Designing a minibinder for a bacterial lipoyl-binding domain-containing protein

Target sequence, possibly one domain of the protein: MEVEVVMPRLGSEMTKGTIVEWFKKEGDRVSKDETLFLVDTEKAAIEVESEVTGVLKKILVSDKKQEVPVGQAIAIIETES

Starting binder: SVSEEDLRLFILYVRNARGLREYMREAQQELREARRAGDRKKVREVQKQIRFIQRNQRRNRRKARRIMGKNPRVYRRVYRALQ

Folding the sequences together gives this model.
């Protein structure tokens, strides 16, 4: 089962963010609540954790200069029981 | 002595604390509005968001304190300058 990781909404007026750093690579196993990436917003740099356990199958956004709208998919985690 | 990278990170963490406080203020306002509206689903969503912001505040504070501990006199002065 594939689960999309999306750019989270961190404030009521937040519309976009920039992914500063991925702490995981494609193919890495990830656990629920493990930190995945750092996002820079207009107000703060926020560490974002995984909501699921699985394998980080694909990173869709890796360019530090790319602004990403809230809700846009930025990675795919493959989950399996 | 004080490394350039530590100084850069410390300044980032101090400024980040301000932004996290702003996000918390916004989330608390959203929580009040959701409670007034009786929107139980929204209340749960905003409470989750608040806990997420709190975790980031704690991590950010811990990282800043770790750097400050390397040279408290210098970093305390830097902290005051950033206010």
């Amino acid at each position: 089962m594939e689960v999309e990781v999306v750019m989270p909404r961190l404030g009521s007026e937040m519309t976009k963010g920039t992914i500063v750093e991925w702490f995981k690579k494609e193919g890495d196993r990830v656990s629920k609540d493990e930190t995945l990436f750092l996002v820079d917003t207009e107000k703060a740099a926020i560490e974002v954790e995984s909501e699921v356990t699985g394998v980080l199958k694909k990173i869709l956004v890796s360019d530090k200069k790319q602004e990403v709208p809230v809700g846009q998919a930025i990675a795919i985690i493959e989950t399996e029981s | 002595s004080v490394s350039e990278e530590d100084l850069r990170l410390f300044i980032l963490y101090v400024r980040n604390a301000r932004g996290l406080r702003e996000y918390m203020r916004e989330a608390q306002q959203e929580l009040r509005e959701a409670r007034r509206a009786g929107d139980r689903k929204k209340v749960r969503e905003v409470q989750k968001q608040i806990r997420f912001i709190q975790r980031n505040q704690r991590r950010n504070r811990r990282k800043a304190r770790r750097i400050m501990g390397k040279n408290p006199r210098v970093y305390r002065r830097v902290y005051r300058a950033l206010q």

All structures and outcomes here are computed predictions, not measurements.

If the binder changed isoleucine 53 to methionine, arginine 55 to glutamate and lysine 63 to glutamine, would it lose grip on the target?

Prediction: Yes, its grip would loosen. On the binder's second helix, Met53 settles against target Leu10 and Ile46, but salt bridges to target Glu49 and Glu47 disappear. Glu55 probably also repels Glu49.

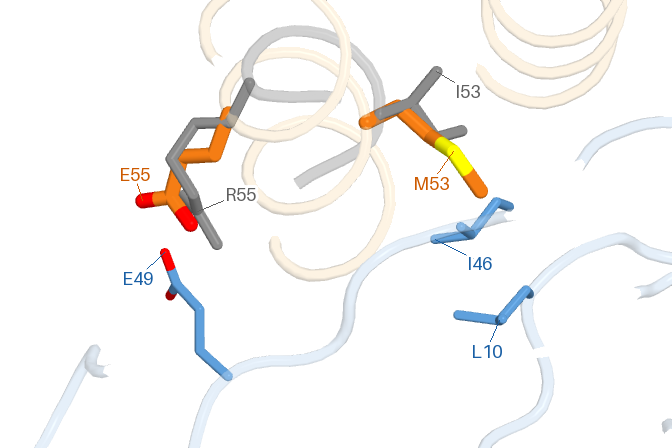
Isoleucine 53 to methionine and arginine 55 to glutamate (old side chains gray, new orange), with target Leu10, Ile46 and Glu49 (blue). Dashes in these pictures mark polar contacts in a single prediction; some don't hold up in repeat predictions, and the text doesn't count them.

How does binding shift, if at all, with glutamate 22 to glycine and arginine 59 to phenylalanine?

Prediction: It shifts sharply downward. No reliable complex emerges, plausibly because both helices lose salt bridges: Glu22's to target Lys43, and Arg59's to target Glu47 and Glu49.

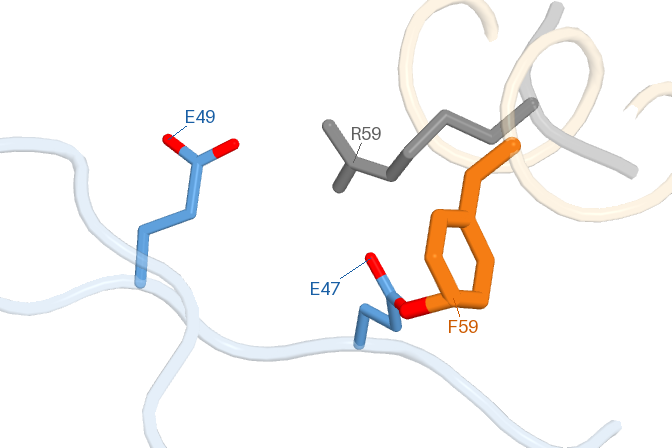
Arginine 59 to phenylalanine, with target Glu47 and Glu49.

What is the binding consequence of glycine 19 to aspartate?

Prediction: Greatly reduced binding. Gly19 grazes target Lys43 and Ala44, and the variant cannot be placed with confidence. There may be little room for a side chain.

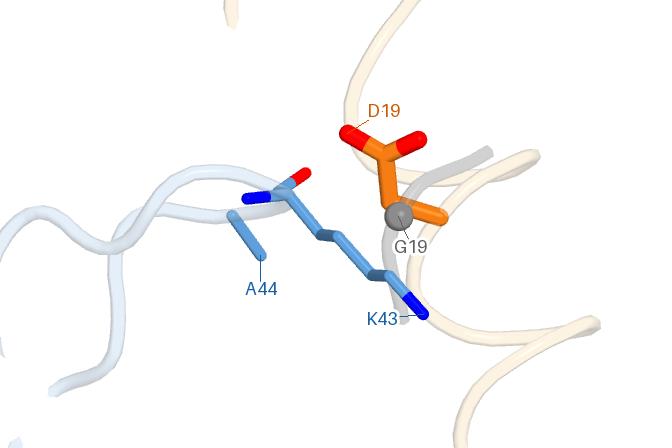
Glycine 19 to aspartate, overlaid on the parent's pose near target Lys43 and Ala44.

Would changing glutamate 26 to leucine loosen the binder's grip?

Prediction: No, its grip stays about the same. A hydrogen bond to target Ser12 and salt bridges to Lys43 go, perhaps offset by less repulsion from target Glu13. The substitution is not kept.

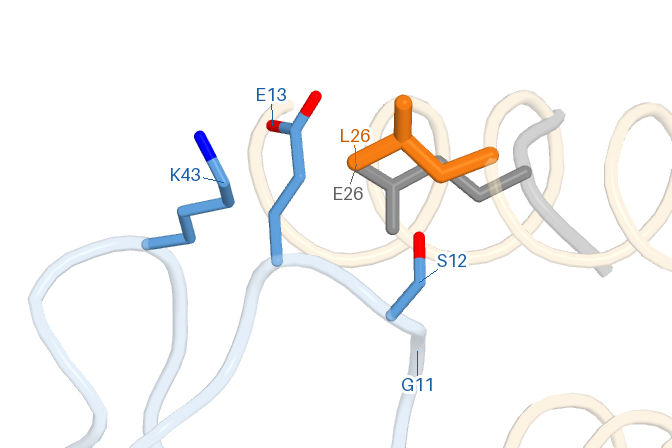
Glutamate 26 to leucine, with target Ser12, Glu13 and Lys43.

Does binding shift with tyrosine 23 to glutamine and glutamate 26 to glutamine?

Prediction: It falls steeply. In the parent sequence, Tyr23 on the first helix lies against target Leu10, Gly11 and Lys43 and hydrogen-bonds to Thr41. Losing its ring may explain why this design finds no convincing fit, though Glu26 loses its charge too.

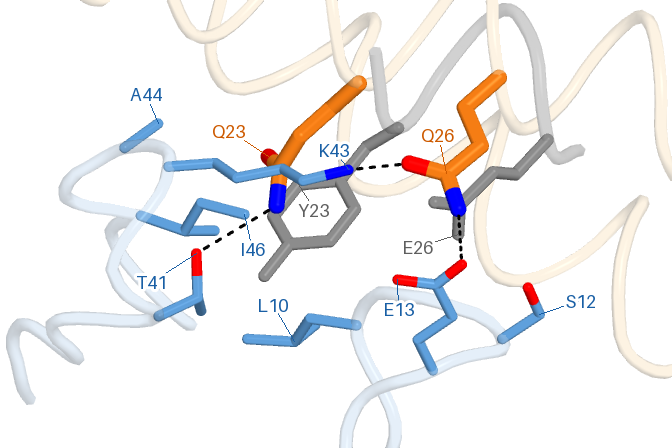
Tyrosine 23 and glutamate 26 to glutamine, with target Leu10, Ser12, Thr41 and Lys43.

What follows from asparagine 16 to methionine, glycine 19 to tyrosine and lysine 42 to tryptophan?

Prediction: Much weaker binding, with the binder's placement uncertain. Methionine cannot reproduce Asn16's hydrogen bond to the backbone of target Ala45, and Tyr19 may crowd the interface. Removing Lys42's charge near target Arg9 apparently cannot compensate.

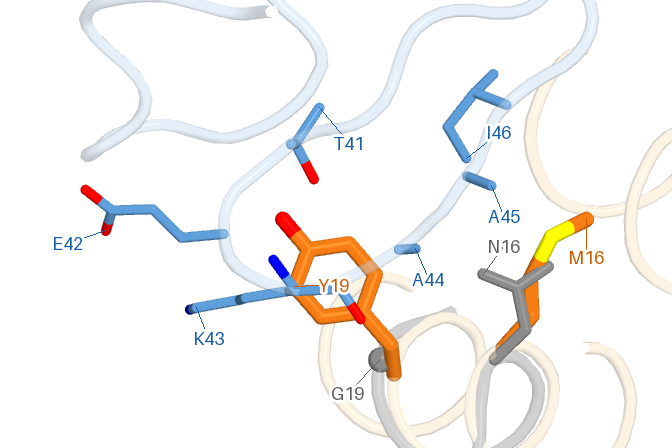
Glycine 19 to tyrosine and asparagine 16 to methionine, overlaid on the parent's pose near target Lys43, Ala44 and Ala45.

If leucine 20 were changed to tryptophan, would the binder lose grip?

Prediction: Yes, its grip would loosen greatly. Leu20 makes a hydrophobic contact with target Ile46. Tryptophan yields no dependable arrangement, possibly because it is too bulky.

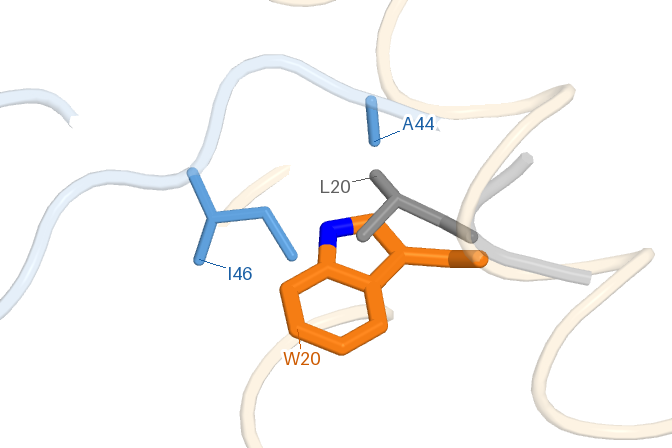
Leucine 20 to tryptophan, with target Ala44 and Ile46.

Which way, if any, does phenylalanine 52 to serine move binding?

Prediction: Upward, and this becomes the parent sequence. Phe52 covers target Leu10, Ile46, Glu47 and Val48, whereas serine only brushes Glu47 and Glu49. Binder Tyr23 now reaches Ile46, so removing the ring may let the helices seat better.

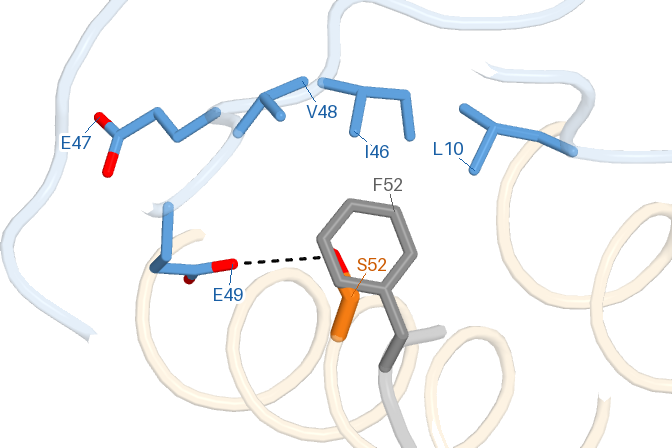
Phenylalanine 52 to serine, with target Leu10, Ile46, Glu47 and Glu49.

What do leucine 12 to threonine and asparagine 16 to threonine mean for binding?

Prediction: Enhanced binding, and both are carried forward. Thr12 lightly touches target Ala45, while Thr16 preserves the contact with target Ala44 and the hydrogen bond to Ala45's backbone. Some contacts elsewhere fade, leaving the gain unexplained.

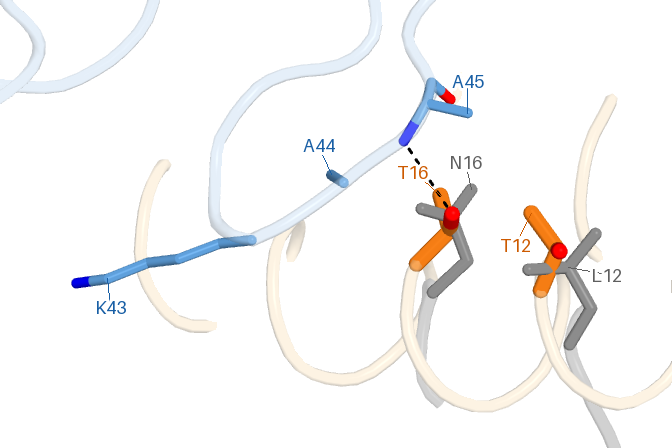
Leucine 12 and asparagine 16 to threonine, with target Lys43, Ala44 and Ala45.

Would arginine 55 to phenylalanine weaken the binder's hold?

Prediction: Yes, severely. The ring still rests on target Glu49 but cannot form a salt bridge, and binder Ser52 and Arg59 lose their bonds to that glutamate. This acidic spot seems to need polar partners.

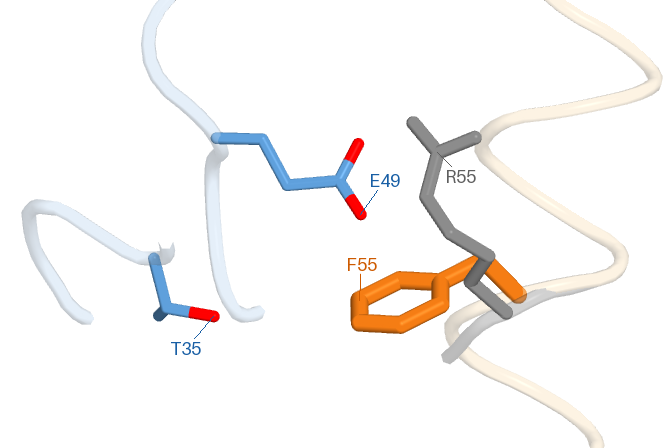
Arginine 55 to phenylalanine, with target Thr35 and Glu49.

How does binding respond to tyrosine 23 to glutamate?

Prediction: It drops sharply. Glu23 retains contact with target Gly11 but gives up Leu10, Lys43, Ile46 and the hydrogen bond to Thr41. A charged group probably suits this partly hydrophobic patch poorly.

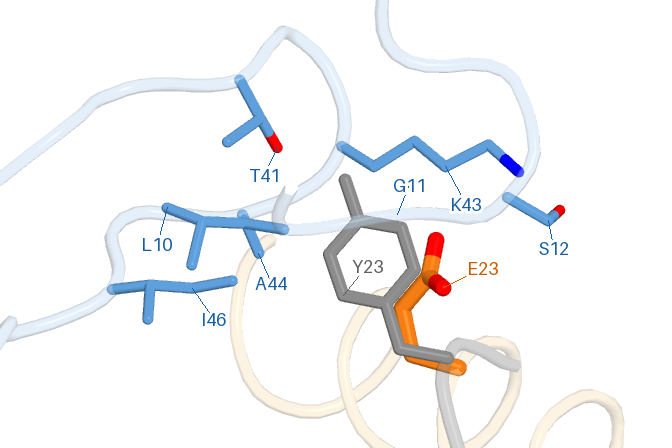
Tyrosine 23 to glutamate, with target Leu10, Gly11, Thr41 and Ile46.

What is the effect of threonine 16 to asparagine with asparagine 56 to glutamine?

Prediction: Greatly reduced binding. Both positions keep their hydrogen bonds to the target backbone, but Gln56 no longer nestles against target Glu47, and binder Tyr23 and Ser52 release target Ile46 and Glu49, respectively. The longer glutamine may displace the binder, though neither substitution is tested alone.

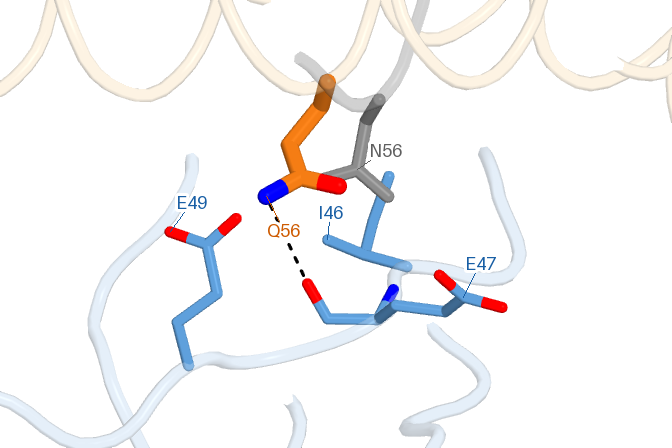
Asparagine 56 to glutamine, with target Ile46, Glu47 and Glu49.

Would a design combining arginine 18 to lysine, tyrosine 23 to glutamate and asparagine 56 to glutamine lose grip?

Prediction: Yes, by a wide margin, and no trustworthy complex results. Arg18 has no lasting target contact. Glu23 is already very damaging alone, and Gln56 may also disturb the fit against target Ile46 and Glu47.

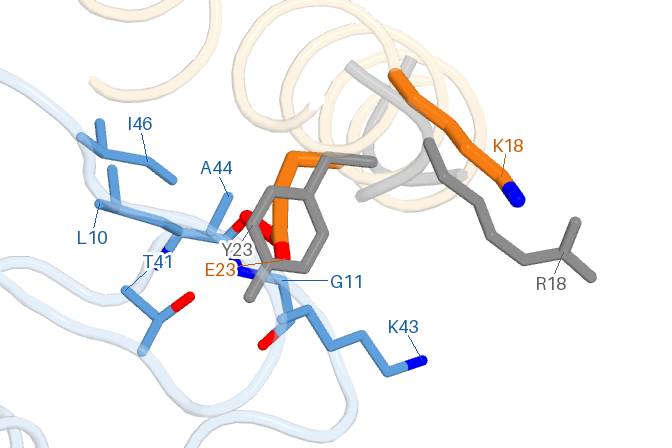
Tyrosine 23 to glutamate and arginine 18 to lysine, with target Leu10, Thr41 and Lys43.

How does binding shift, if at all, with glutamate 26 to leucine and asparagine 56 to threonine?

Prediction: It shifts far downward, leaving the binder without a clear position. Leu26 is tolerated in the starting binder, so suspicion falls on Thr56, perhaps too short to hydrogen-bond to the backbone of target Glu47 as Asn56 does.

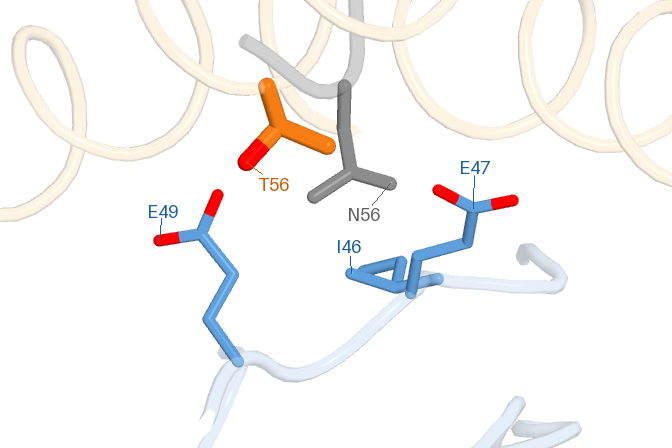
Asparagine 56 to threonine, with target Ile46, Glu47 and Glu49.

What results from valine 14 to alanine, glutamine 49 to lysine and glycine 69 to valine?

Prediction: Enhanced binding, and all three join the parent sequence. The contacts do not say why: positions 14 and 69 never steadily engage the target, and Lys49 brings a like charge near target Arg9.

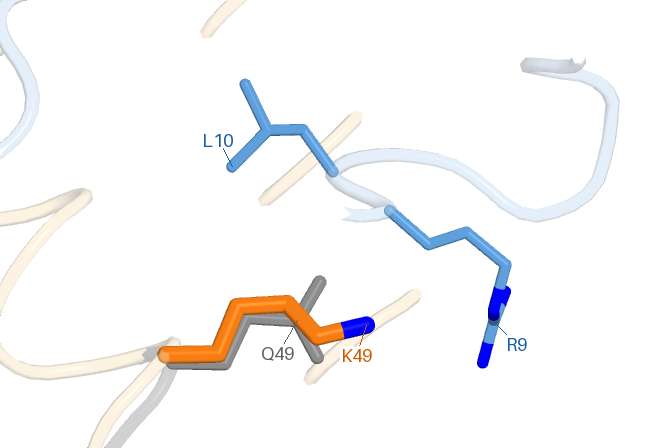
Glutamine 49 to lysine, with target Arg9 and Leu10.

Would the grip loosen with glutamate 26 to histidine, lysine 42 to leucine and lysine 63 to tyrosine?

Prediction: Yes, it would. His26 still bonds to target Ser12, though not its backbone. Tyr63 trades a salt bridge with target Glu47 for a hydrogen bond and packing, and binder Ser52 releases target Glu49. These losses may outweigh removing Lys42's charge near target Arg9.

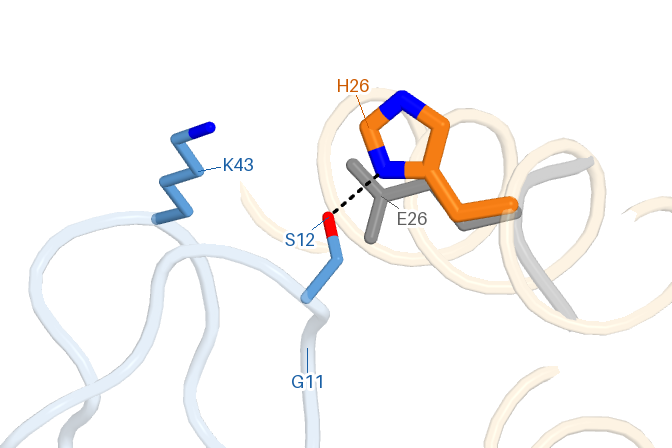
Glutamate 26 to histidine, with target Gly11, Ser12 and Lys43.

Does binding move with threonine 16 to tyrosine, glutamate 26 to arginine and arginine 59 to tyrosine?

Prediction: It falls a long way, and the complex is poorly defined. The replaced residues supply hydrogen bonds to target Ala45 and Ser12 and salt bridges to Glu47 and Glu49, so several anchors probably fail together.

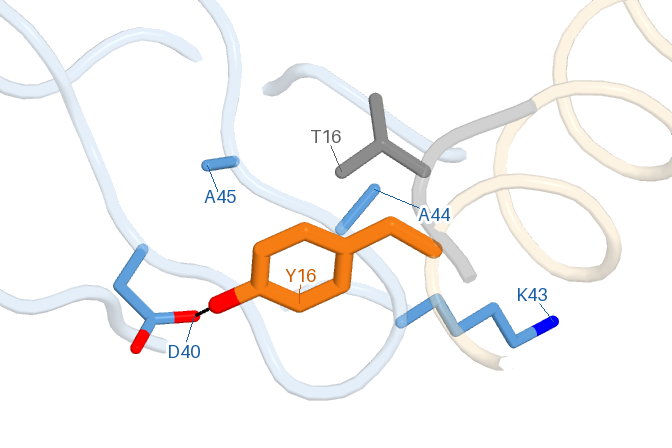
Threonine 16 to tyrosine, with target Lys43, Ala44 and Ala45.

What is the binding consequence of returning lysine 49 to glutamine?

Prediction: Reduced binding, so Lys49 itself contributes and stays. Gln49 merely skims target Arg9 and Leu10. Local contacts do not explain the preference, though lysine might suit the target's overall negative charge.

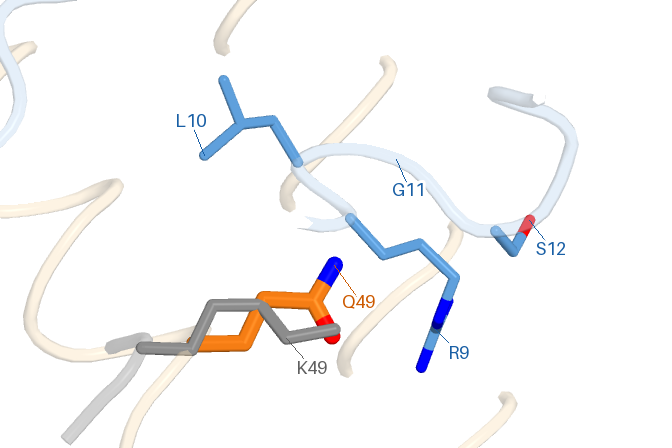
Lysine 49 to glutamine, with target Arg9 and Leu10.

If tyrosine 23 were changed to serine, would the binder lose grip?

Prediction: Yes, a great deal. Serine retains a hydroxyl but seems too short to reach target Thr41, and the ring's broad packing dwindles to a faint touch on target Leu10.

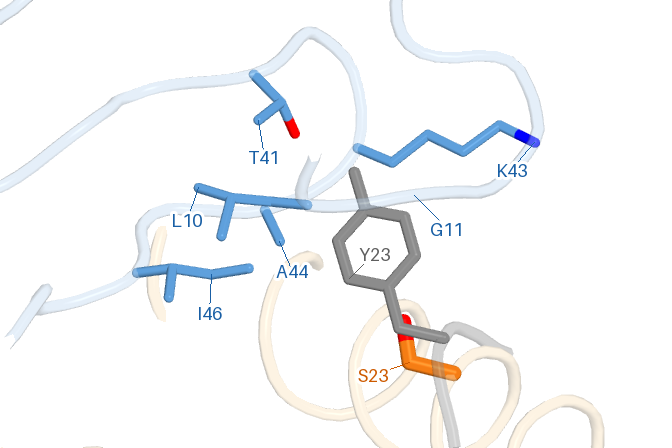
Tyrosine 23 to serine, with target Leu10, Thr41, Lys43 and Ile46.

The best design carries Thr12, Ala14, Thr16, Lys49, Ser52 and Val69, and is predicted to bind far better than the starting binder: SVSEEDLRLFITYARTARGLREYMREAQQELREARRAGDRKKVREVQKKIRSIQRNQRRNRRKARRIMVKNPRVYRRVYRALQ

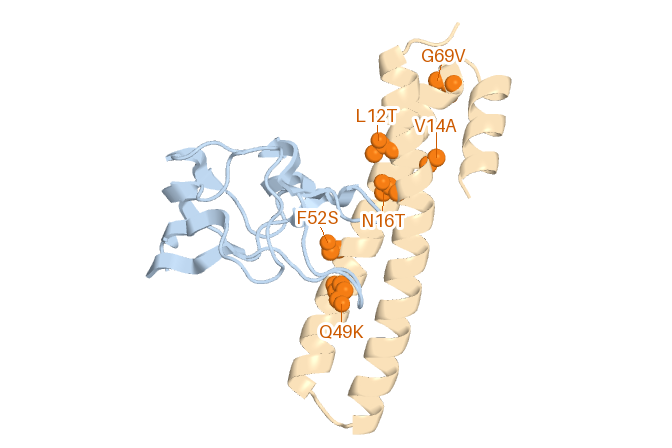
The final complex, with the target pale blue, the binder pale orange and substituted side chains as orange spheres.

What does this target want from a binder?

On the first helix, the predictions favor Tyr23, with its ring against target Leu10, Gly11, Lys43 and Ile46 and a hydrogen bond to Thr41. Around it, they favor tiny Gly19, moderately sized hydrophobic Leu20, and a short hydrogen-bonding residue at 16. Binder Glu22 and Glu30 pair with target Lys43 and Arg9, while Glu26 appears more replaceable.

On the second helix, they favor small Ser52, Asn56 bonded to the backbone of target Glu47, and positive charges at 55, 59 and 63 facing target Glu47 and Glu49, with the clearest evidence for Arg55. Lysine also beats glutamine at binder position 49. They argue against replacing Tyr23, adding bulk at 19, 20 or 52, changing the reach of Asn56, or removing positive charge opposite the target's acidic strand.